# Mutating a minibinder against an Alteromonadaceae HIT domain-containing protein

Target, a HIT domain-containing protein from Alteromonadaceae: MSFCLDQRLQNDTIFLTDFSLCRLLLMNDKQYPWLILVPRVANLTEMHQLDLHQVTLYNQESMAVSQFLVDCYAPETLNIAALGNIVRQLHVHHIARFTSDKAWPKPIWGLYESQPYSDREVSEIRQQCLANESIKQLLVAPK

Starting minibinder: NFDEEFEKIVEKLFKAFTEEEEDNKKAFEELKEAAGELYQSLFQGIAEAYVNEAKKKGKEPSKEDFREYLKNFLEEYKEALESR

Here is the predicted structure of the unmutated complex.
Amino acid sequence: MSFCLDQRLQNDTIFLTDFSLCRLLLMNDKQYPWLILVPRVANLTEMHQLDLHQVTLYNQESMAVSQFLVDCYAPETLNIAALGNIVRQLHVHHIARFTSDKAWPKPIWGLYESQPYSDREVSEIRQQCLANESIKQLLVAPK
Amino acid sequence: NFDEEFEKIVEKLFKAFTEEEEDNKKAFEELKEAAGELYQSLFQGIAEAYVNEAKKKGKEPSKEDFREYLKNFLEEYKEALESR
Repeated sequence: MSFCLDQRLQNDTIFLTDFSLCRLLLMNDKQYPWLILVPRVANLTEMHQLDLHQVTLYNQESMAVSQFLVDCYAPETLNIAALGNIVRQLHVHHIARFTSDKAWPKPIWGLYESQPYSDREVSEIRQQCLANESIKQLLVAPK
Repeated sequence: NFDEEFEKIVEKLFKAFTEEEEDNKKAFEELKEAAGELYQSLFQGIAEAYVNEAKKKGKEPSKEDFREYLKNFLEEYKEALESR
């Protein structure tokens, strides 16, 4: 069975790019700089189900996404979490947090209605992401 | 050459994402042969994004709009690769 992104994730996020293992998504809520990595592995629900090679790729990709968030937003801290209670497909949130953000110091889930990005804002974020030094080293090159 | 390969990719992706799931799988295997396995997943993600955005806006997916969407993404992607 091939990889298929969960419909709820598809509905709530915006595609940015794929790395070797993970799909990189932007949560469509501009209140927080909020990225999601989804390993493109069929029937995957938990991190321990990845083999060693896959975990190595995941870590490289997660580190690049984390560095991108630091480079672009200079956050107070990152929140990184996998929450499988509703969407069972493994997806790992990477969120830049600020002492001034609306939810500080609470986790961001369940507090406020999302505020979607405009098309222009999405385009600018994708451009920044693809041009980031850490991200672009992991982009798949054509043969 | 590139223009010809680009047109083939546009046609296969548009067909894959506006037709049934079974045709979808076949189109992806063909893209894998044409563009390489890792690049195929990138095109899948772009095509899914386009179709979902069009549907959210109540707009019928069109090949011309998809072509422009894909072209813009690939230009940014190529720039990123060339600058590393």

All structures and effects described here were computed, and none has been verified by measurement.

## Around the target's C-terminal loop

A35Y, in binder helix 2, was predicted to strengthen binding and became the parent. The alanine had no steady contact, and the tyrosine only grazed target K143. Elsewhere, binder Y39 gained packing against target V140, and binder E76 against target Q127. The benefit may therefore have been indirect, with the large ring changing how the helices settled.

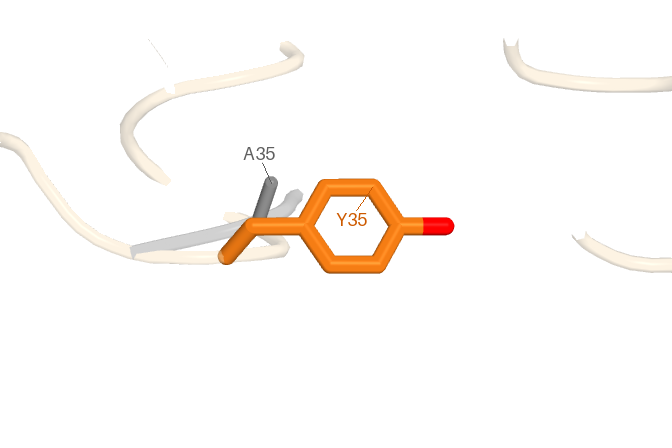
A35Y, with no target residue near enough to draw; close-ups show the old side chain in gray, the new one in orange and target residues in blue. Here and below, any dashes link polar atoms that lie close in one sampled model; some don't hold up in repeat predictions, and the text doesn't count them.

A variant pairing A49N in helix 3 with Y77M in helix 4 came out far behind in the prediction and was dropped. N49 still lay against target F15, as the alanine had, and added a hydrogen bond to its backbone. Y77 had packed against target L139 and V140 and hydrogen-bonded to the V140 backbone, whereas methionine met only target L130. Binder L42 also lost target T17, and binder R84 its packing against target Q137. Either removing the tyrosine or placing an amide against a phenyl ring could have been costly.

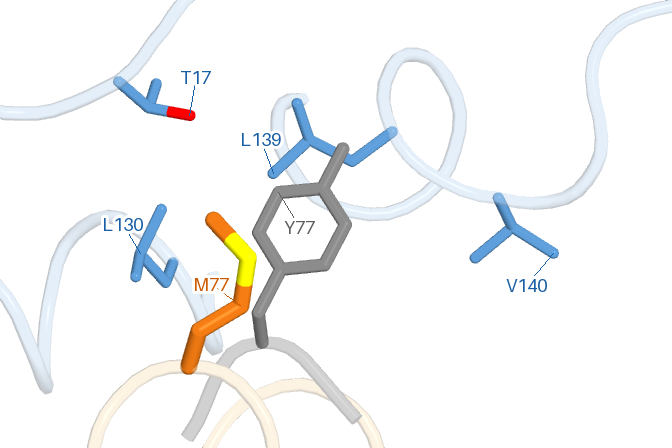
Y77M with target T17, L130, L139 and V140.

Y35V was predicted to weaken binding, so the tyrosine stayed. Its faint touch on target K143 disappeared, and valine made no lasting contact. Both alanine and valine had now trailed tyrosine, suggesting that a large side chain helped here, though the direct contacts did little to explain why.

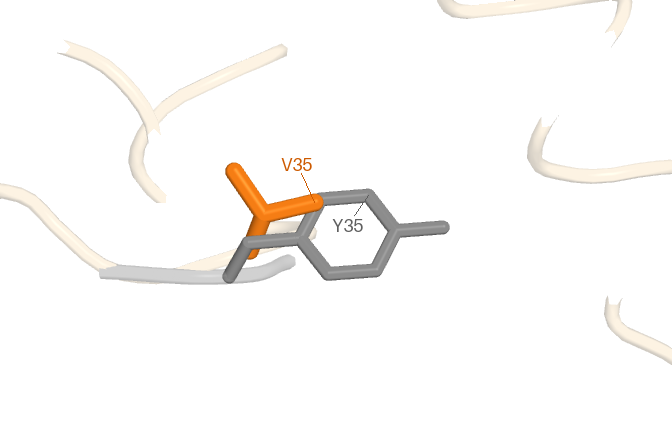
Y35V, with no target residue within drawing range.

L81F, in helix 4, came out behind the parent in the prediction and was discarded. Leucine had rested against target L139 and A141, and phenylalanine extended this to V140 and P142. However, binder Y39 and Y77 both lost their packing against V140, and binder E76 lost target Q127. The ring seemed to have gained its contacts by crowding out its neighbours.

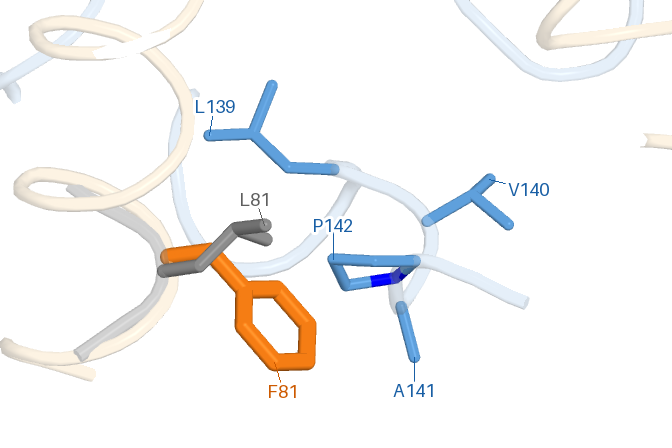
L81F beside target L139, V140, A141 and P142.

With Y77N alone, predicted binding weakened sharply, and the parent was retained. The binder could no longer be placed on the target with confidence, so no new contacts could be read. Asparagine is short and polar, and probably could not replace a ring that covered target L139 and V140 while also hydrogen-bonding to the backbone there.

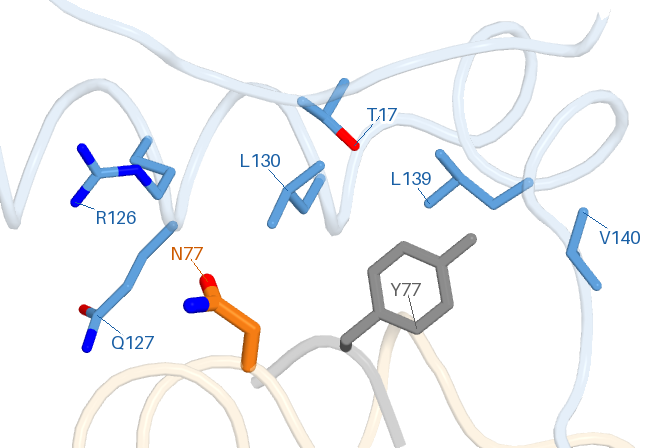
Y77N with target T17, R126, Q127, L130, L139 and V140.

The helix 3 mutation Y39M came out ahead in the prediction and was carried forward. Tyrosine had packed against target V140 and P142. Methionine kept both and added A141 between them, although binder L81 lost its contact with target L139. A flexible, nonpolar chain may have followed this hydrophobic stretch of loop more closely than a rigid ring.

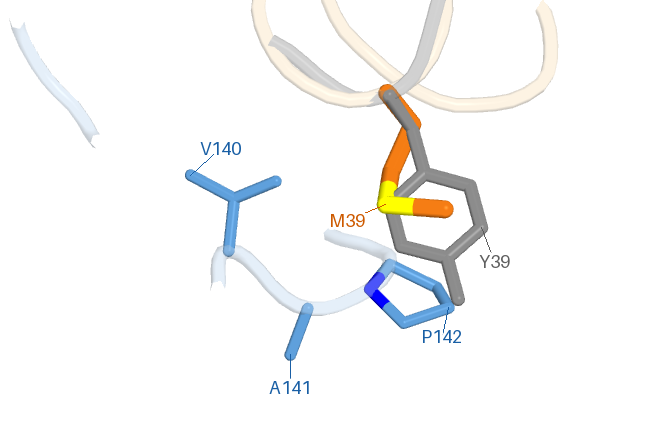
Y39M next to target V140, A141 and P142.

## Charged contacts and the target's F15 patch

Together, E48Q in helix 3 and R84K at the binder's C terminus were predicted to weaken binding greatly, and neither was kept. E48 had formed a salt bridge with target R23. R84 had hydrogen-bonded to the backbone of target K136 and L139 and packed against K136 and Q137. The variant had no reliable bound arrangement. Both mutations look conservative, but glutamine lacks the charge for a salt bridge, and lysine lacks arginine's broad fan of hydrogen-bond donors. Either loss, or both, could have been responsible.

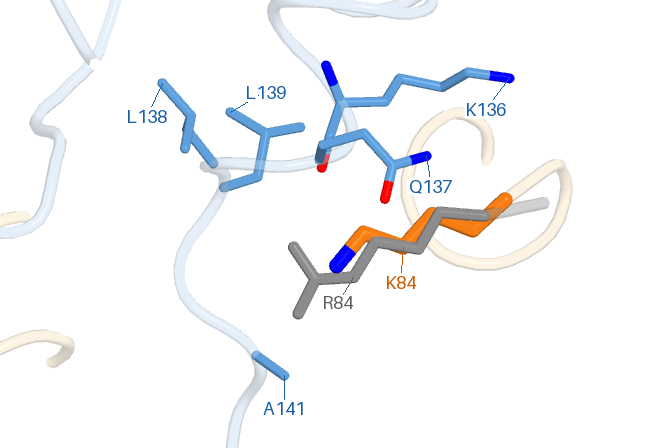
R84K with target K136, Q137, L138, L139 and A141.

The combination of A34L in helix 2 and F73N in helix 4 fell far behind in the prediction and was set aside. A34 had only brushed target K143, while F73 had packed against target F15 and R126. Here too, the binder's placement became uncertain. Exchanging an interface aromatic for a small amide seemed the likelier cause, but the added bulk at position 34 could not be ruled out.

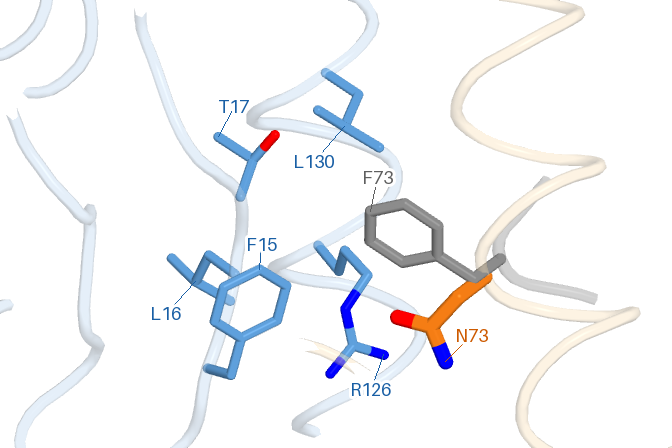
F73N with target F15, L16, T17, R126 and L130.

## Along helix 3 and its flanking helices

L38N in helix 3 and E76L in helix 4 were jointly predicted to strengthen binding, and this variant became the parent. L38 had packed against target S20 and V140, of which asparagine kept only V140. L76 lay against target Q127, as the glutamate had, and binder Y77 gained packing against target L130. Leucine may have offered a better nonpolar surface to the target helix, while asparagine may have suited the polar surroundings of S20. Neither mutation was tested alone, so neither could be given the credit.

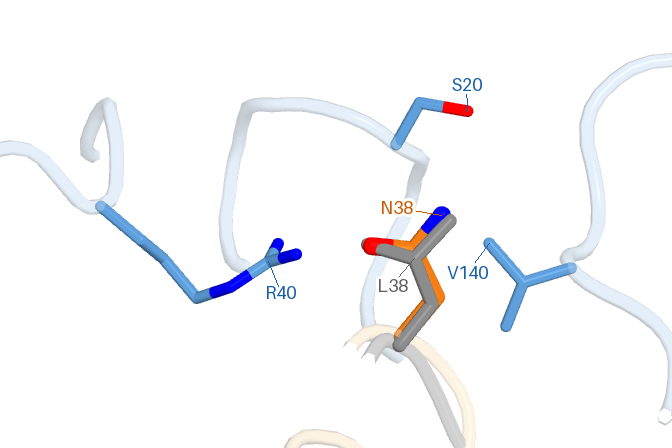
L38N near target S20, R40 and V140.

Q40A, also in helix 3, left predicted binding essentially unchanged and was not adopted. Neither glutamine nor alanine engaged the target steadily, so trimming the side chain apparently removed nothing the interface used.

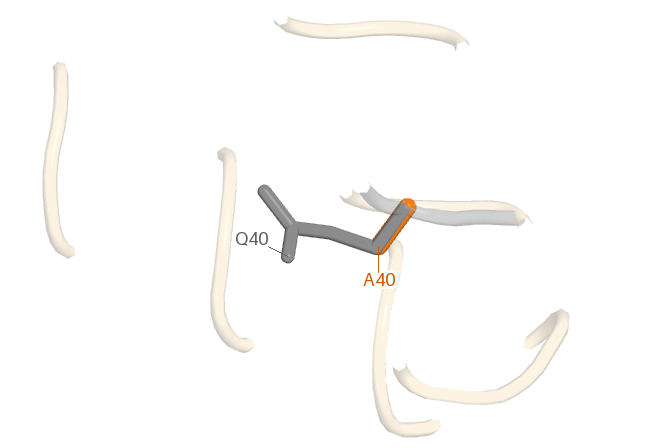
Q40A, with no target residue close enough to show.

Further along that helix, N52V came out level in the prediction, and the parent kept its asparagine. N52 had packed against target Q10 and hydrogen-bonded to its backbone, while valine preserved only the packing. The bond may have been worth little, since water can satisfy such polar groups too, or the nonpolar contact may have compensated.

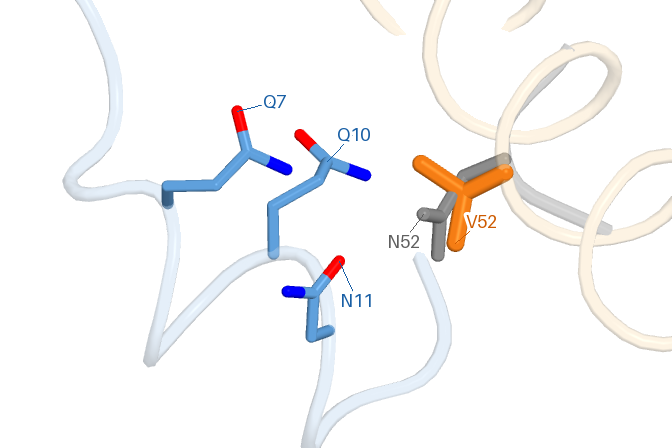
N52V with target Q7, Q10 and N11.

Predicted binding was about the same with N24Q, in helix 2, which was not taken forward. The mutation lengthened an amide side chain by one carbon, and neither version made a persistent contact with the target.

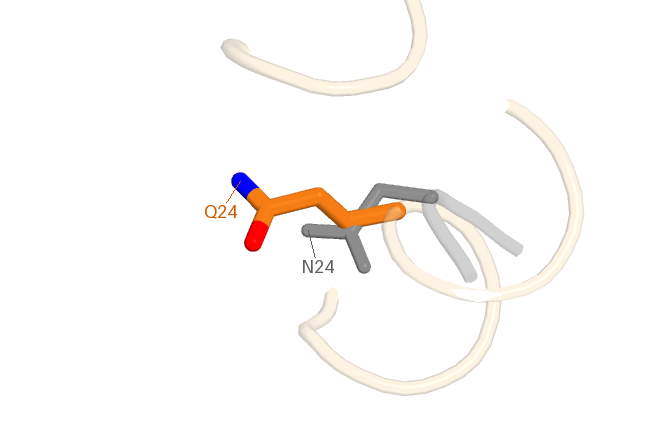
N24Q, with no target residue in range.

## The hydrophobic centre and the outer surface

Y77I was predicted to weaken binding and was not retained. In this parent, Y77 packed against target L130, L139 and V140 and held its hydrogen bond to the V140 backbone. Isoleucine merely skimmed target T17, L130 and V140. Binder L42 picked up V140, but binder A80 lost L130. The setback was smaller than with asparagine in an earlier parent, suggesting that a hydrophobic side chain did part of the job but could not replace tyrosine's reach and hydroxyl.

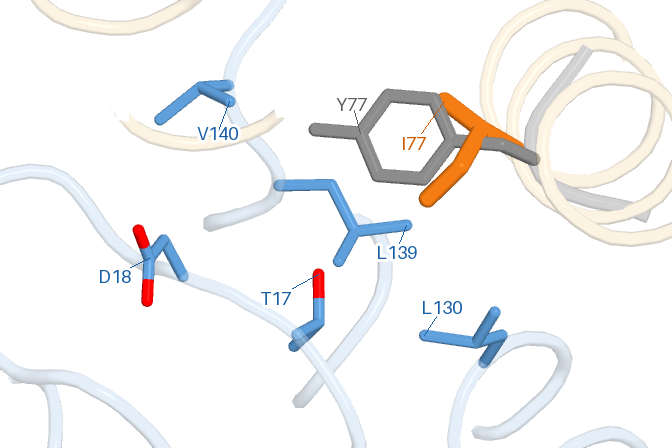
Y77I among target T17, D18, L130, L139 and V140.

K12L, in helix 1, came out neither ahead nor behind in the prediction, so lysine remained. Neither residue had a stable contact with the target, which probably explained why losing the positive charge mattered so little.

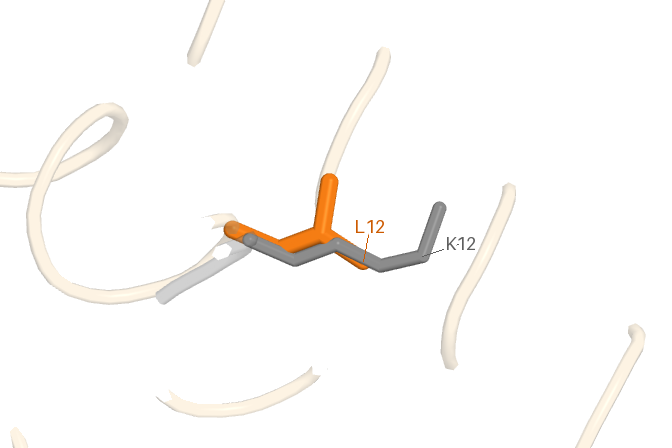
K12L, with no target residue near enough to appear.

In the same helix, T18A made no appreciable difference to predicted binding and was left out. The threonine had no regular partner on the target, and alanine acquired none.

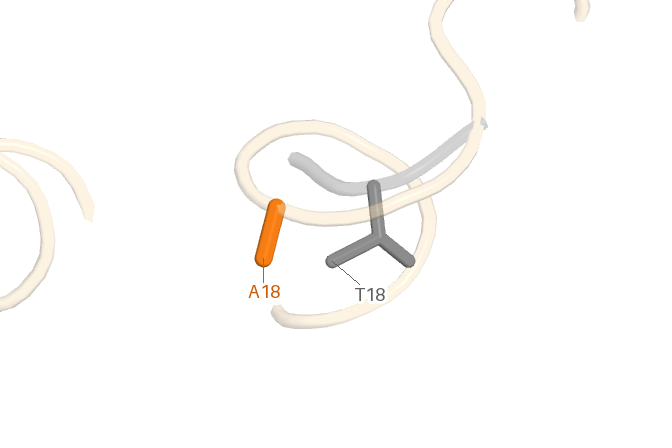
T18A, with no target residue close enough to draw.

L42H, in helix 3, put the variant far behind in the prediction, and leucine was kept. L42 had packed against target F15. Histidine retained that contact, added target T17 and D18, and hydrogen-bonded to T17, while binder Y35 gained a backbone-to-backbone hydrogen bond with target K143. These additions did not account for the result. Possibly, burying a polar imidazole beside F15 cost more than the new bonds returned.

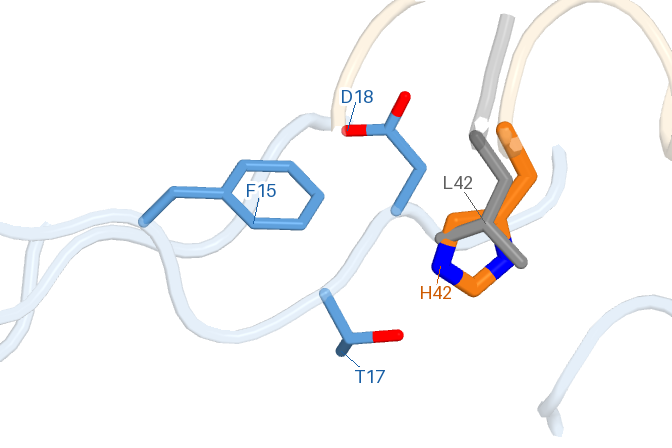
L42H against target F15, T17 and D18.

For E64D, in helix 4, predicted binding held about steady, and the parent was unchanged. The mutation shortened the side chain and preserved its charge, at a position with no sustained target contact before or after.

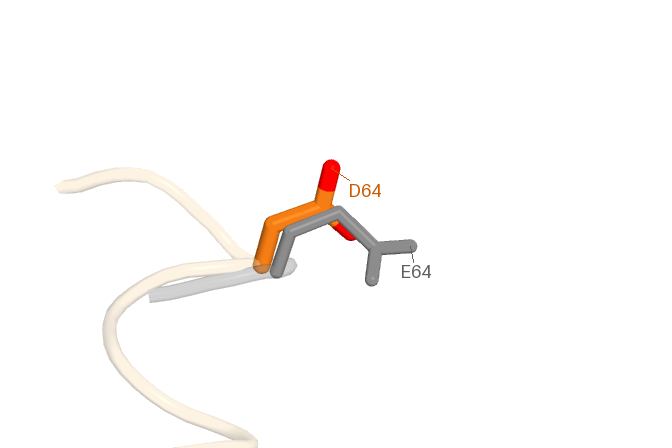
E64D, with no nearby target residue to show.

## What the target wants from a binder

The best design carried A35Y, L38N, Y39M and E76L. It came out far ahead of the starting minibinder in the prediction, with a confidently modelled interface.

Final minibinder: NFDEEFEKIVEKLFKAFTEEEEDNKKAFEELKEAYGENMQSLFQGIAEAYVNEAKKKGKEPSKEDFREYLKNFLELYKEALESR

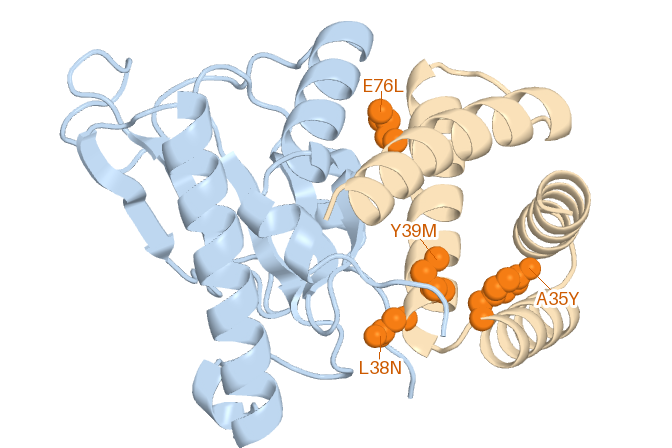
The final complex, with the target in pale blue, the binder in pale orange and the side chains that differ from the start as orange spheres.

The predictions favored a binder whose helices 3 and 4 covered two hydrophobic patches. Target F15 was met by binder L42, I46, A49 and F73. Nonpolar side chains appeared to suit this patch, most clearly at position 42, since positions 49 and 73 changed only in paired mutations and 46 was untested. Around target L130 and L139 to P142, the preference was for tyrosine at binder position 77, combining packing with a backbone hydrogen bond, for flexible methionine at 39, and for leucine over phenylalanine at 81. Tyrosine was also favored at 35 despite little direct contact, and N38 and L76 were favored as a pair.

Among the polar contacts, the predictions supported keeping binder E48 opposite target R23 together with binder R84 against the target backbone from K136 to L139. Binder S41, K56, K57 and S83 also made polar contacts but were never varied. Binder positions 12, 18, 24, 40, 52 and 64 each tolerated the one mutation tried.

The predictions disfavored shrinking the tyrosines at 35 and 77, introducing polar side chains against target F15, and adding bulk that displaced neighbours from target V140. At both 42 and 81, a side chain that touched more of the target gave weaker predicted binding.